The binder covered a patch of transcription initiation factor TFB from Natrinema where a largely nonpolar loop lies beside charged residues on neighbouring helices. The binder was a nanobody, and both chains are numbered sequentially as shown, without an antibody numbering scheme.

Target sequence: MNVELELPAQPIAATDRILRLATELEVPDHVRRRALELAQRACERGLTIGCRPSGVAAGCLYLAAQRVGLCLSQQRIADIASTSPNTLRSRRDELLEIDT

Starting nanobody: QVQLQESGGGLVQAGGSLRLSCAASAALFSRSNMGWYRQAPGKERAAAAAARRDGNTGAADSVKGRFTISRDNAKNTVYLQMNSLKPEDTAVYYCAAIVFGGRLTRYWGQGTQVTVSS

Predicted structure:
């Protein structure tokens, strides 16, 4: 019984996945930070419930990179995240509703 | 007037179960991720469970395995089955509809009190 659910102030489940994606994709620090901010906002708005952390992380990283003109392949991000481009795009579209 | 109508709250002993219901208009329901939020005394309102437009459902980690959300599209209704209730689950539970389509709009129900006694 090693899994303990933590209080709401704890890191979001997608955080580890974003950090791993950012490292593997060698994105700039500001892209990584923005992706983490998007994930936090999505969690606060209830957009992450019913979503796998890998899909949330892929969508957040892709959108953050897109906003600064960094051209990352959806397929490459999805492959590294162990998700699909369709899932990535669905998460990205929902994140656009909160990225203002 | 009221676009979301909650029911099913009440007082229950620890270990017990409750089922919350939330009915919505067909138009609102079809365009929305439906969810349940809760606000415990002294805490911020937090998401508990969601039934998304795409059919996927889930619950927050704090209630995973105990709370199950289901969505009946024919009745435009979502349900929250709450099992193995603990005193920590005591809160006002709100149904919410999160509408996507060019801007984020969130509709709230009036809230229903759930009280779990030890």

On the target, the loop contributed Gly46, Leu47, Ile49, Gly50 and Cys51, and the helices contributed Arg45, Arg91, Glu94, Glu97 and Ile98. All structures and outcomes described here were computed, and none was checked by experiment. Each mutant was made from the baseline, the best design up to that point, which was initially the starting nanobody.

The A59Y/R103K mutant was a poorer predicted binder than the starting design. It added an aromatic ring to CDR2 and exchanged one positive side chain for another in CDR3. Neither design could be placed reliably on the target, so contacts could not explain the difference.

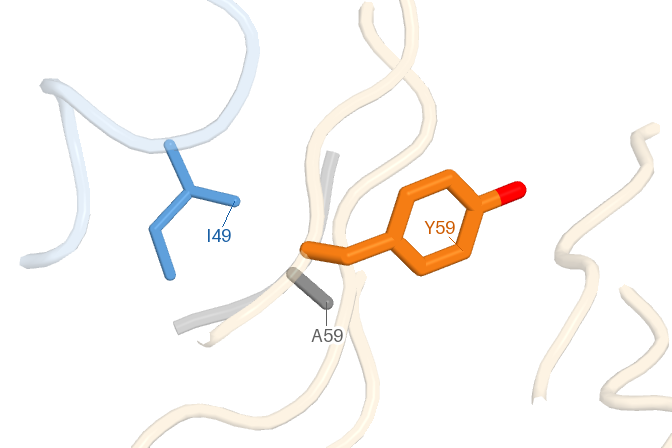
The A59Y swap near target Ile49, with the old side chain in gray, the new one in orange and the target's residues in blue. Each close-up shows one of several predicted models, with close polar atoms joined by dashes; some don't hold up in repeat predictions, and the text doesn't count them.

With G58I, predicted binding was reduced. A flexible CDR2 glycine became a bulky, branched residue, but the binding mode was uncertain both before and after. The starting design remained the baseline.

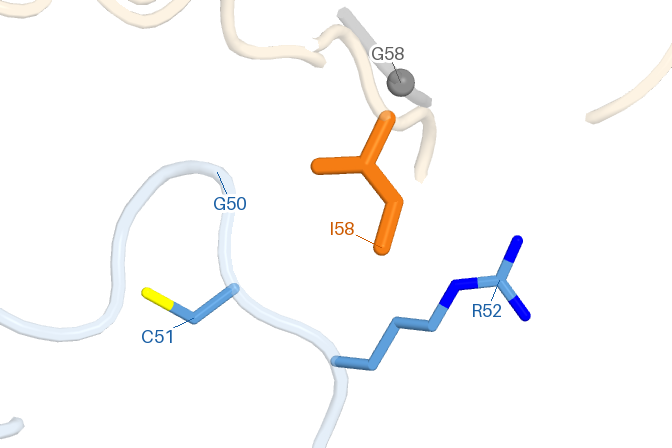
G58I with target Gly50, Cys51 and Arg52, the old binder superposed on the new pose.

G101S/R106Y greatly increased predicted affinity and became the baseline. The nanobody now adopted a defined pose, in which CDR3 Ser101 grazed target Glu97 and Tyr106 hydrogen-bonded to the backbone of target Arg45. Removing a positive charge near Arg45 may have relieved repulsion, although the contributions of the two swaps were not separated.

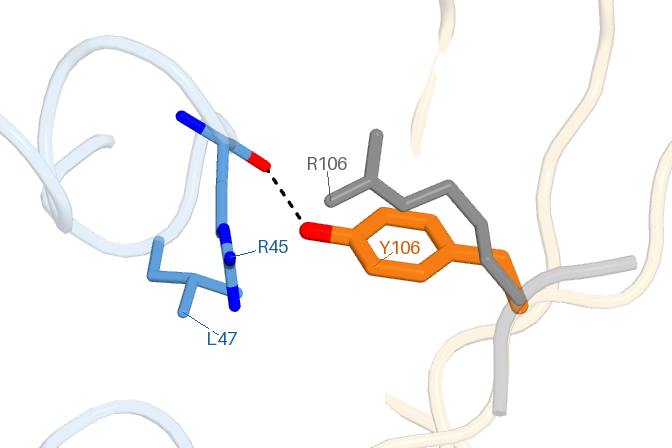
R106Y beside target Arg45 and Leu47.

For N56Q/G58R, predicted binding was much weaker. In the baseline's CDR2, Asn56 had lightly touched target Gly50, and Gly58 had brushed target Ile49 and Gly50. The mutant lacked a reliable pose, perhaps because longer side chains fitted badly so close to the target loop.

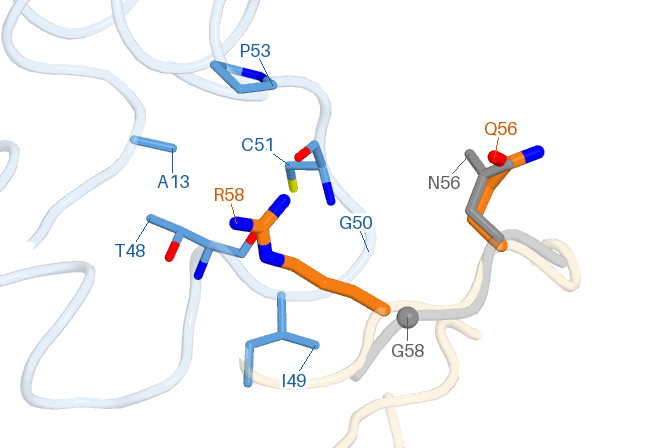
N56Q/G58R superposed on the earlier pose, with target Ala13, Thr48, Ile49, Gly50, Cys51 and Pro53.

The Y106E swap improved the modelled interface and was carried forward. The tyrosine's hydrogen bond to the backbone of target Arg45 gave way to a salt bridge with that residue's side chain. Pairing opposite charges plausibly gave glutamate its advantage over tyrosine.

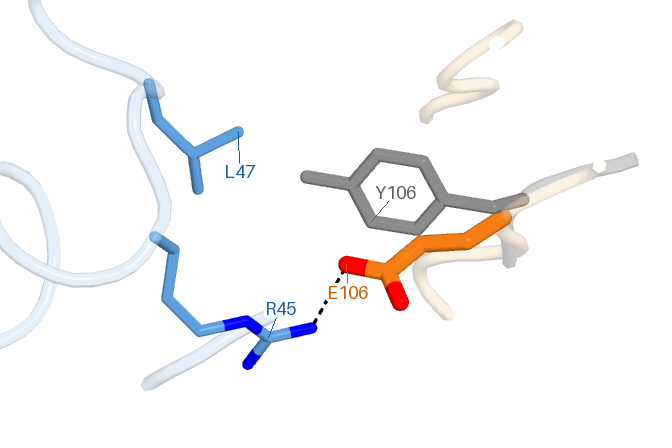
Y106E with target Arg45 and Leu47.

Predicted affinity decreased sharply with R103Y/L104K. Both original CDR3 residues had hydrogen-bonded through their backbones to target Glu97, and Leu104 had also rested against target Leu47. In the mutant's shifted pose, Tyr103 made no consistent contact, while Lys104 lay along Glu97 and formed a salt bridge with it. Binder Tyr37 lost its hydrogen bond to the target Arg45 backbone, binder Phe100 left Leu47, and binder Ser101 lost the backbone bond it had by then formed with Glu97. The new charge pair apparently could not make up for these losses.

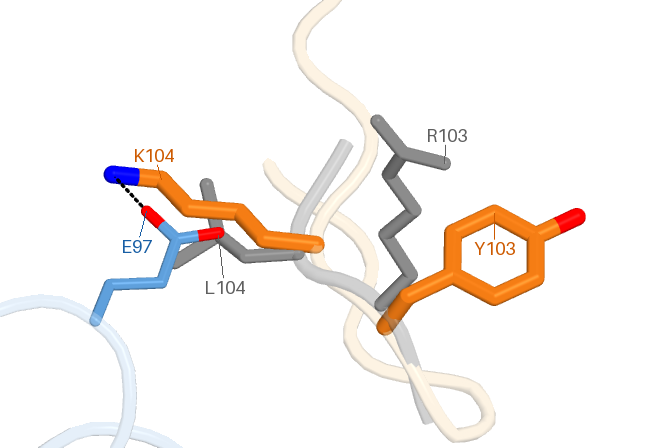
R103Y/L104K near target Glu97, the old binder superposed on the new pose.

A59I produced a far poorer predicted binder. Ala59 in CDR2 had made only glancing contact with target Ile49, and with isoleucine the nanobody could no longer be placed with confidence. Although pairing two hydrophobic residues looks attractive, this position may have had little room for a larger one.

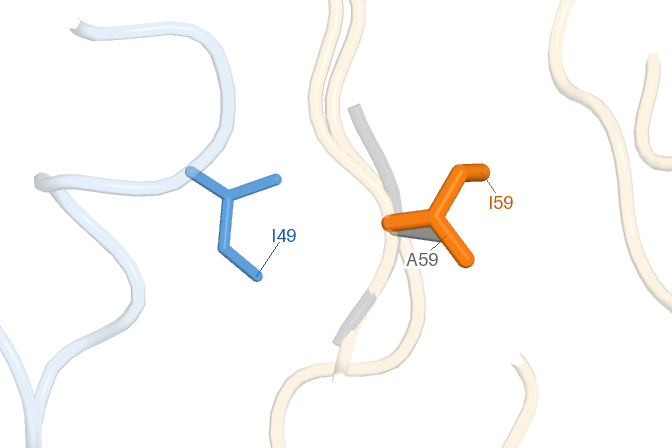
A59I superposed on the earlier pose, beside target Ile49.

In the G58A/G102D mutant, the modelled interface deteriorated severely. Binder Gly58 had skimmed target Ile49 and Gly50, and the backbone of binder Gly102 had bonded to target Glu97; no dependable pose remained afterwards. Either glycine might have allowed a close approach or an unusual backbone conformation, and the aspartate could also have repelled Glu97.

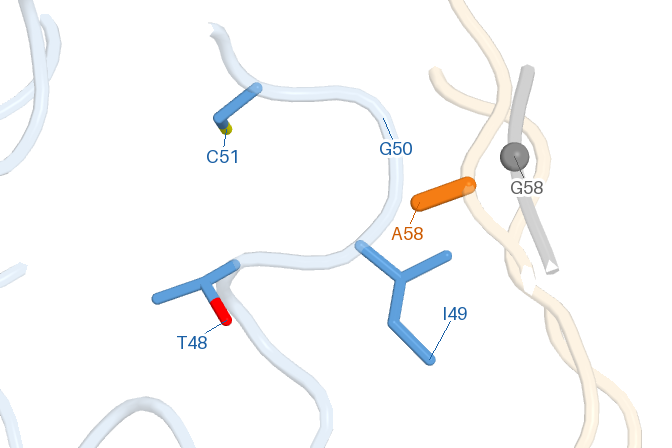
G58A superposed on the earlier pose, with target Thr48, Ile49, Gly50 and Cys51.

The single swap N56S strongly reduced predicted binding. Asn56 in CDR2 had only just reached target Gly50, yet shortening it to another polar residue left the pose uncertain. So marginal a contact did not explain so large an effect.

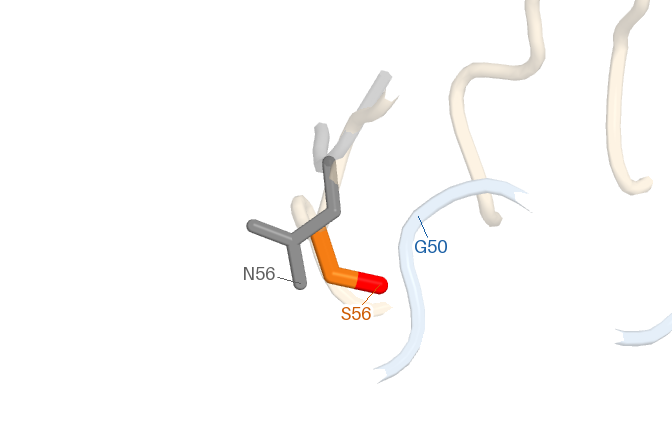
N56S next to target Gly50.

With D54E/T57G, predicted binding became far weaker. In CDR2, Asp54 had been at the edge of contact with target Arg91, as had Thr57 with target Gly50, and the mutant had no well-defined placement. Charge was conserved, so the longer acid or the added flexibility of glycine may have been responsible.

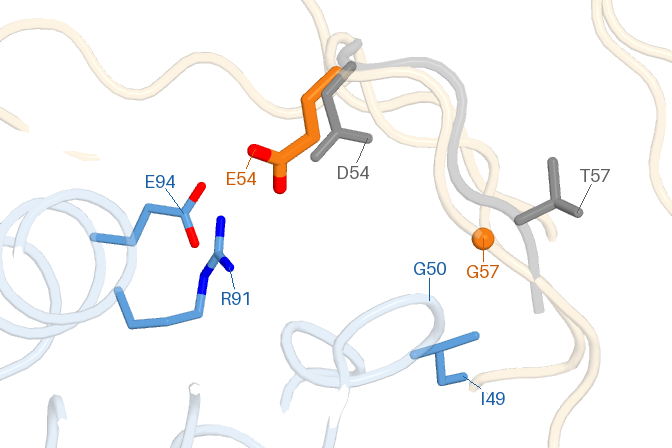
D54E/T57G superposed on the earlier pose, with target Ile49, Gly50, Arg91 and Glu94.

I98F/G102N caused a large decrease in predicted affinity. Binder Ile98 had lightly contacted target Leu47, and binder Gly102 had offered a backbone hydrogen bond to target Glu97. With both CDR3 residues enlarged, the binding mode was unresolved, which could reflect crowding or an altered loop shape at either site.

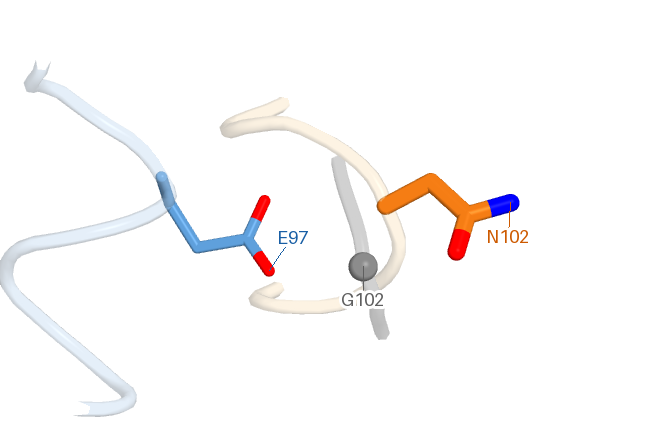
G102N beside target Glu97.

The F100T/E106Y mutant was a much poorer predicted binder. Phe100 in CDR3 had spanned target Leu47, Glu94 and Glu97, whereas the smaller threonine reached only Glu94. Binder position 106 traded its salt bridge with target Arg45 for the earlier hydrogen bond. Binder Arg103 settled against Glu97, but its backbone bond to that residue disappeared, as did those of Ser101 and Gly102. Reverting to tyrosine presumably cost something, and the wider disruption suggested that the Phe100 ring had helped hold CDR3 in place.

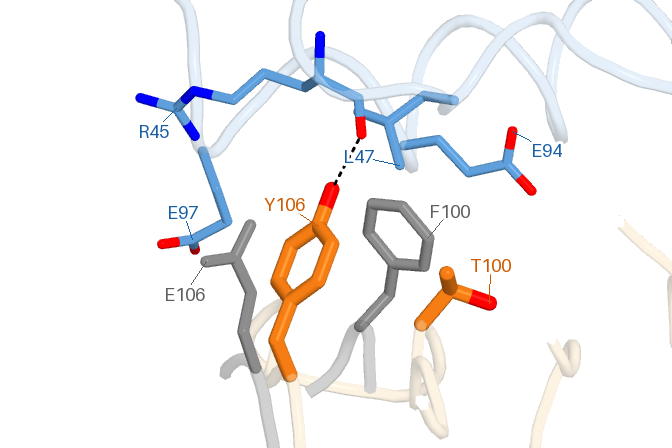
F100T/E106Y with target Arg45, Leu47, Glu94 and Glu97.

For A59L/S101D, predicted binding was greatly reduced. Leu59 in CDR2 brushed target Ile49 just as alanine had. In CDR3, however, the backbone bond from Ser101 to target Glu97 was lost, and Asp101 found no lasting contact. This mutant alone could not apportion the effect between the swaps.

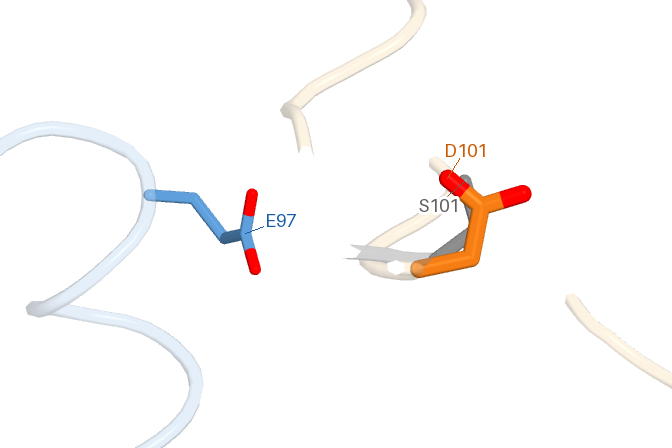
The S101D swap of A59L/S101D, near target Glu97.

S101D on its own made predicted binding much weaker, showing that this swap sufficed for a large loss. Asp101 again failed to engage the target, and neighbouring Gly102 also lost its backbone bond to target Glu97. A larger, negatively charged side chain probably kept this stretch of CDR3 from closing around the glutamate.

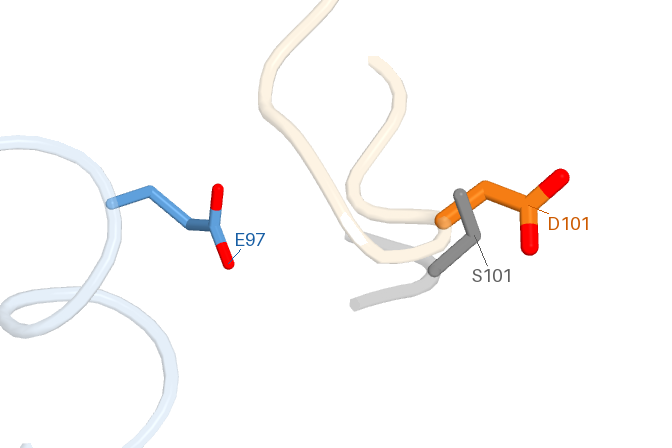
S101D alone, near target Glu97.

With N33T/A50K, the modelled interface deteriorated markedly. Asn33 in CDR1 had grazed target Glu94, and Ala50 in CDR2 had sat against target Ile49. The mutant gave no trustworthy pose. A long, charged lysine seemed ill suited to that nonpolar contact, although a contribution from Thr33 could not be excluded.

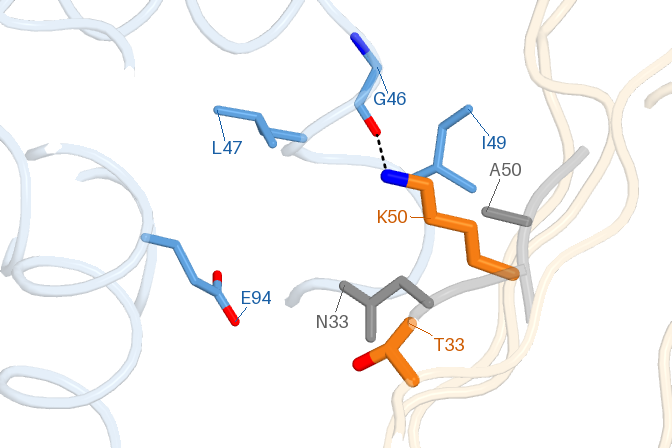
N33T/A50K with target Gly46, Leu47, Ile49 and Glu94.

D54G/I98M decreased predicted affinity substantially. Binder Asp54 and Ile98 had made slight contacts with target Arg91 and Leu47, respectively, and the mutant's orientation was uncertain. Losing an acid near Arg91, or replacing a branched side chain with a more flexible one, might have mattered, but the contacts did not settle the cause.

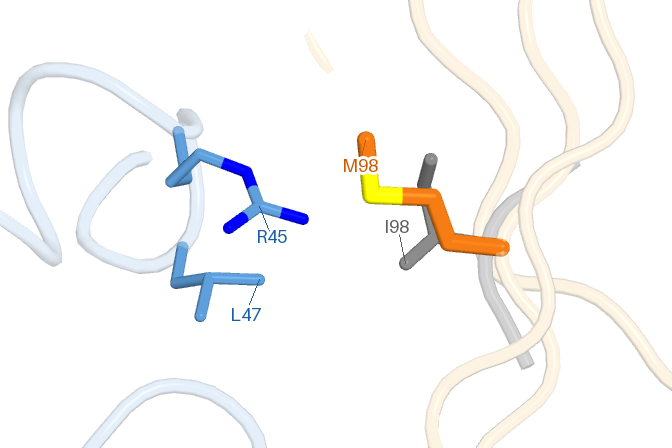
The binder's I98M swap beside target Arg45 and Leu47.

The S101N/L104Q mutant showed far weaker predicted binding. Both original CDR3 residues had directed backbone hydrogen bonds to target Glu97, and Leu104 had also made hydrophobic contact with target Leu47. No reliable pose survived, possibly because of extra bulk at position 101 or added polarity at 104. The design carrying Ser101 and Glu106 remained the baseline.

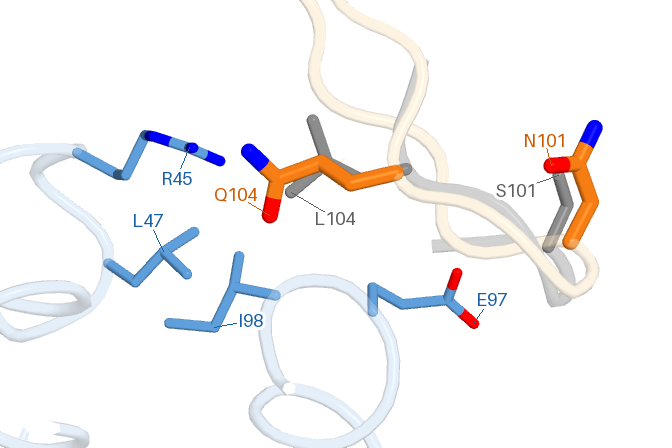
S101N/L104Q with target Arg45, Leu47, Glu97 and Ile98.

E106F gave a better predicted binder and became the baseline. The salt bridge to target Arg45 was lost, and the phenylalanine only skimmed target Arg45 and Leu47. Meanwhile, binder Ile98 came to rest against Leu47 as binder Leu104 withdrew from it. The salt bridge was therefore dispensable. Rearranged nonpolar packing may have outweighed it, since the ring's own light contacts hardly accounted for the gain.

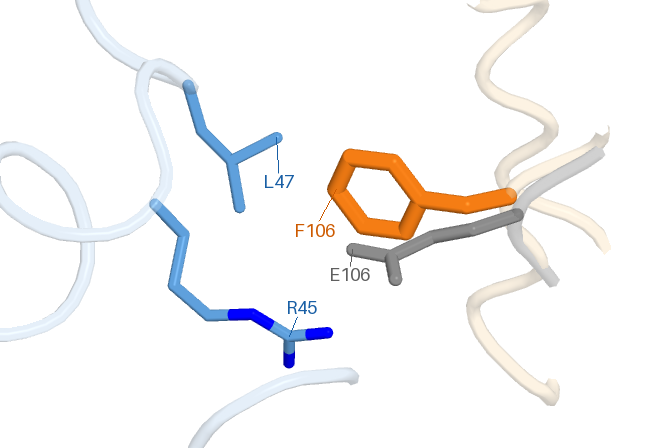
E106F with target Arg45 and Leu47.

This mutant was the best design overall. It differed from the start only by G101S/R106F, yet its predicted binding was far stronger and its interface was modelled with confidence.

Final nanobody: QVQLQESGGGLVQAGGSLRLSCAASAALFSRSNMGWYRQAPGKERAAAAAARRDGNTGAADSVKGRFTISRDNAKNTVYLQMNSLKPEDTAVYYCAAIVFSGRLTFYWGQGTQVTVSS

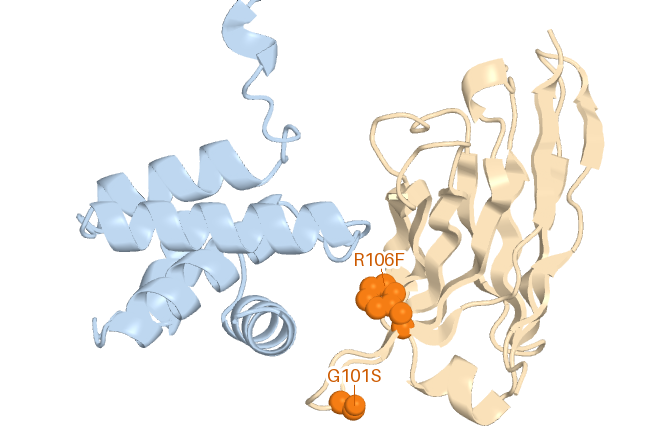
The whole final complex, with the target in pale blue, the binder in pale orange and the side chains that differ from the start as orange spheres.

Taken together, the predictions favored a binder that cradled target Glu97 with its CDR3 backbone, from Ser101 through Gly102 and Arg103 to Leu104, while covering the target's nonpolar loop. Small, uncharged residues suited binder positions 101 and 102, and a large aromatic ring at 100 bridged target Leu47, Glu94 and Glu97. Binder Ile98 and Ala50 supplied hydrophobic contact with target Leu47 and Ile49, respectively. At binder position 106, phenylalanine was preferred to glutamate and glutamate to tyrosine, while arginine occurred only in designs without a defined pose.

Framework Tyr37 and CDR2 Arg52 provided further polar contacts, although neither was varied. Tyr37 hydrogen-bonded to the backbone of target Arg45. Binder Arg52 bonded to the backbone of target Leu47, lay against target Gly50 and Cys51, and formed a salt bridge with target Glu94, despite the like charge of target Arg91 nearby.

The predictions disfavored aspartate at binder position 101 and every combination that replaced Phe100, Gly102 or Leu104. They also argued for leaving CDR2 as it was, with Asn56 and the small residues Gly58 and Ala59, because every mutant that altered this loop was a poorer predicted binder, even where the original contact had been slight.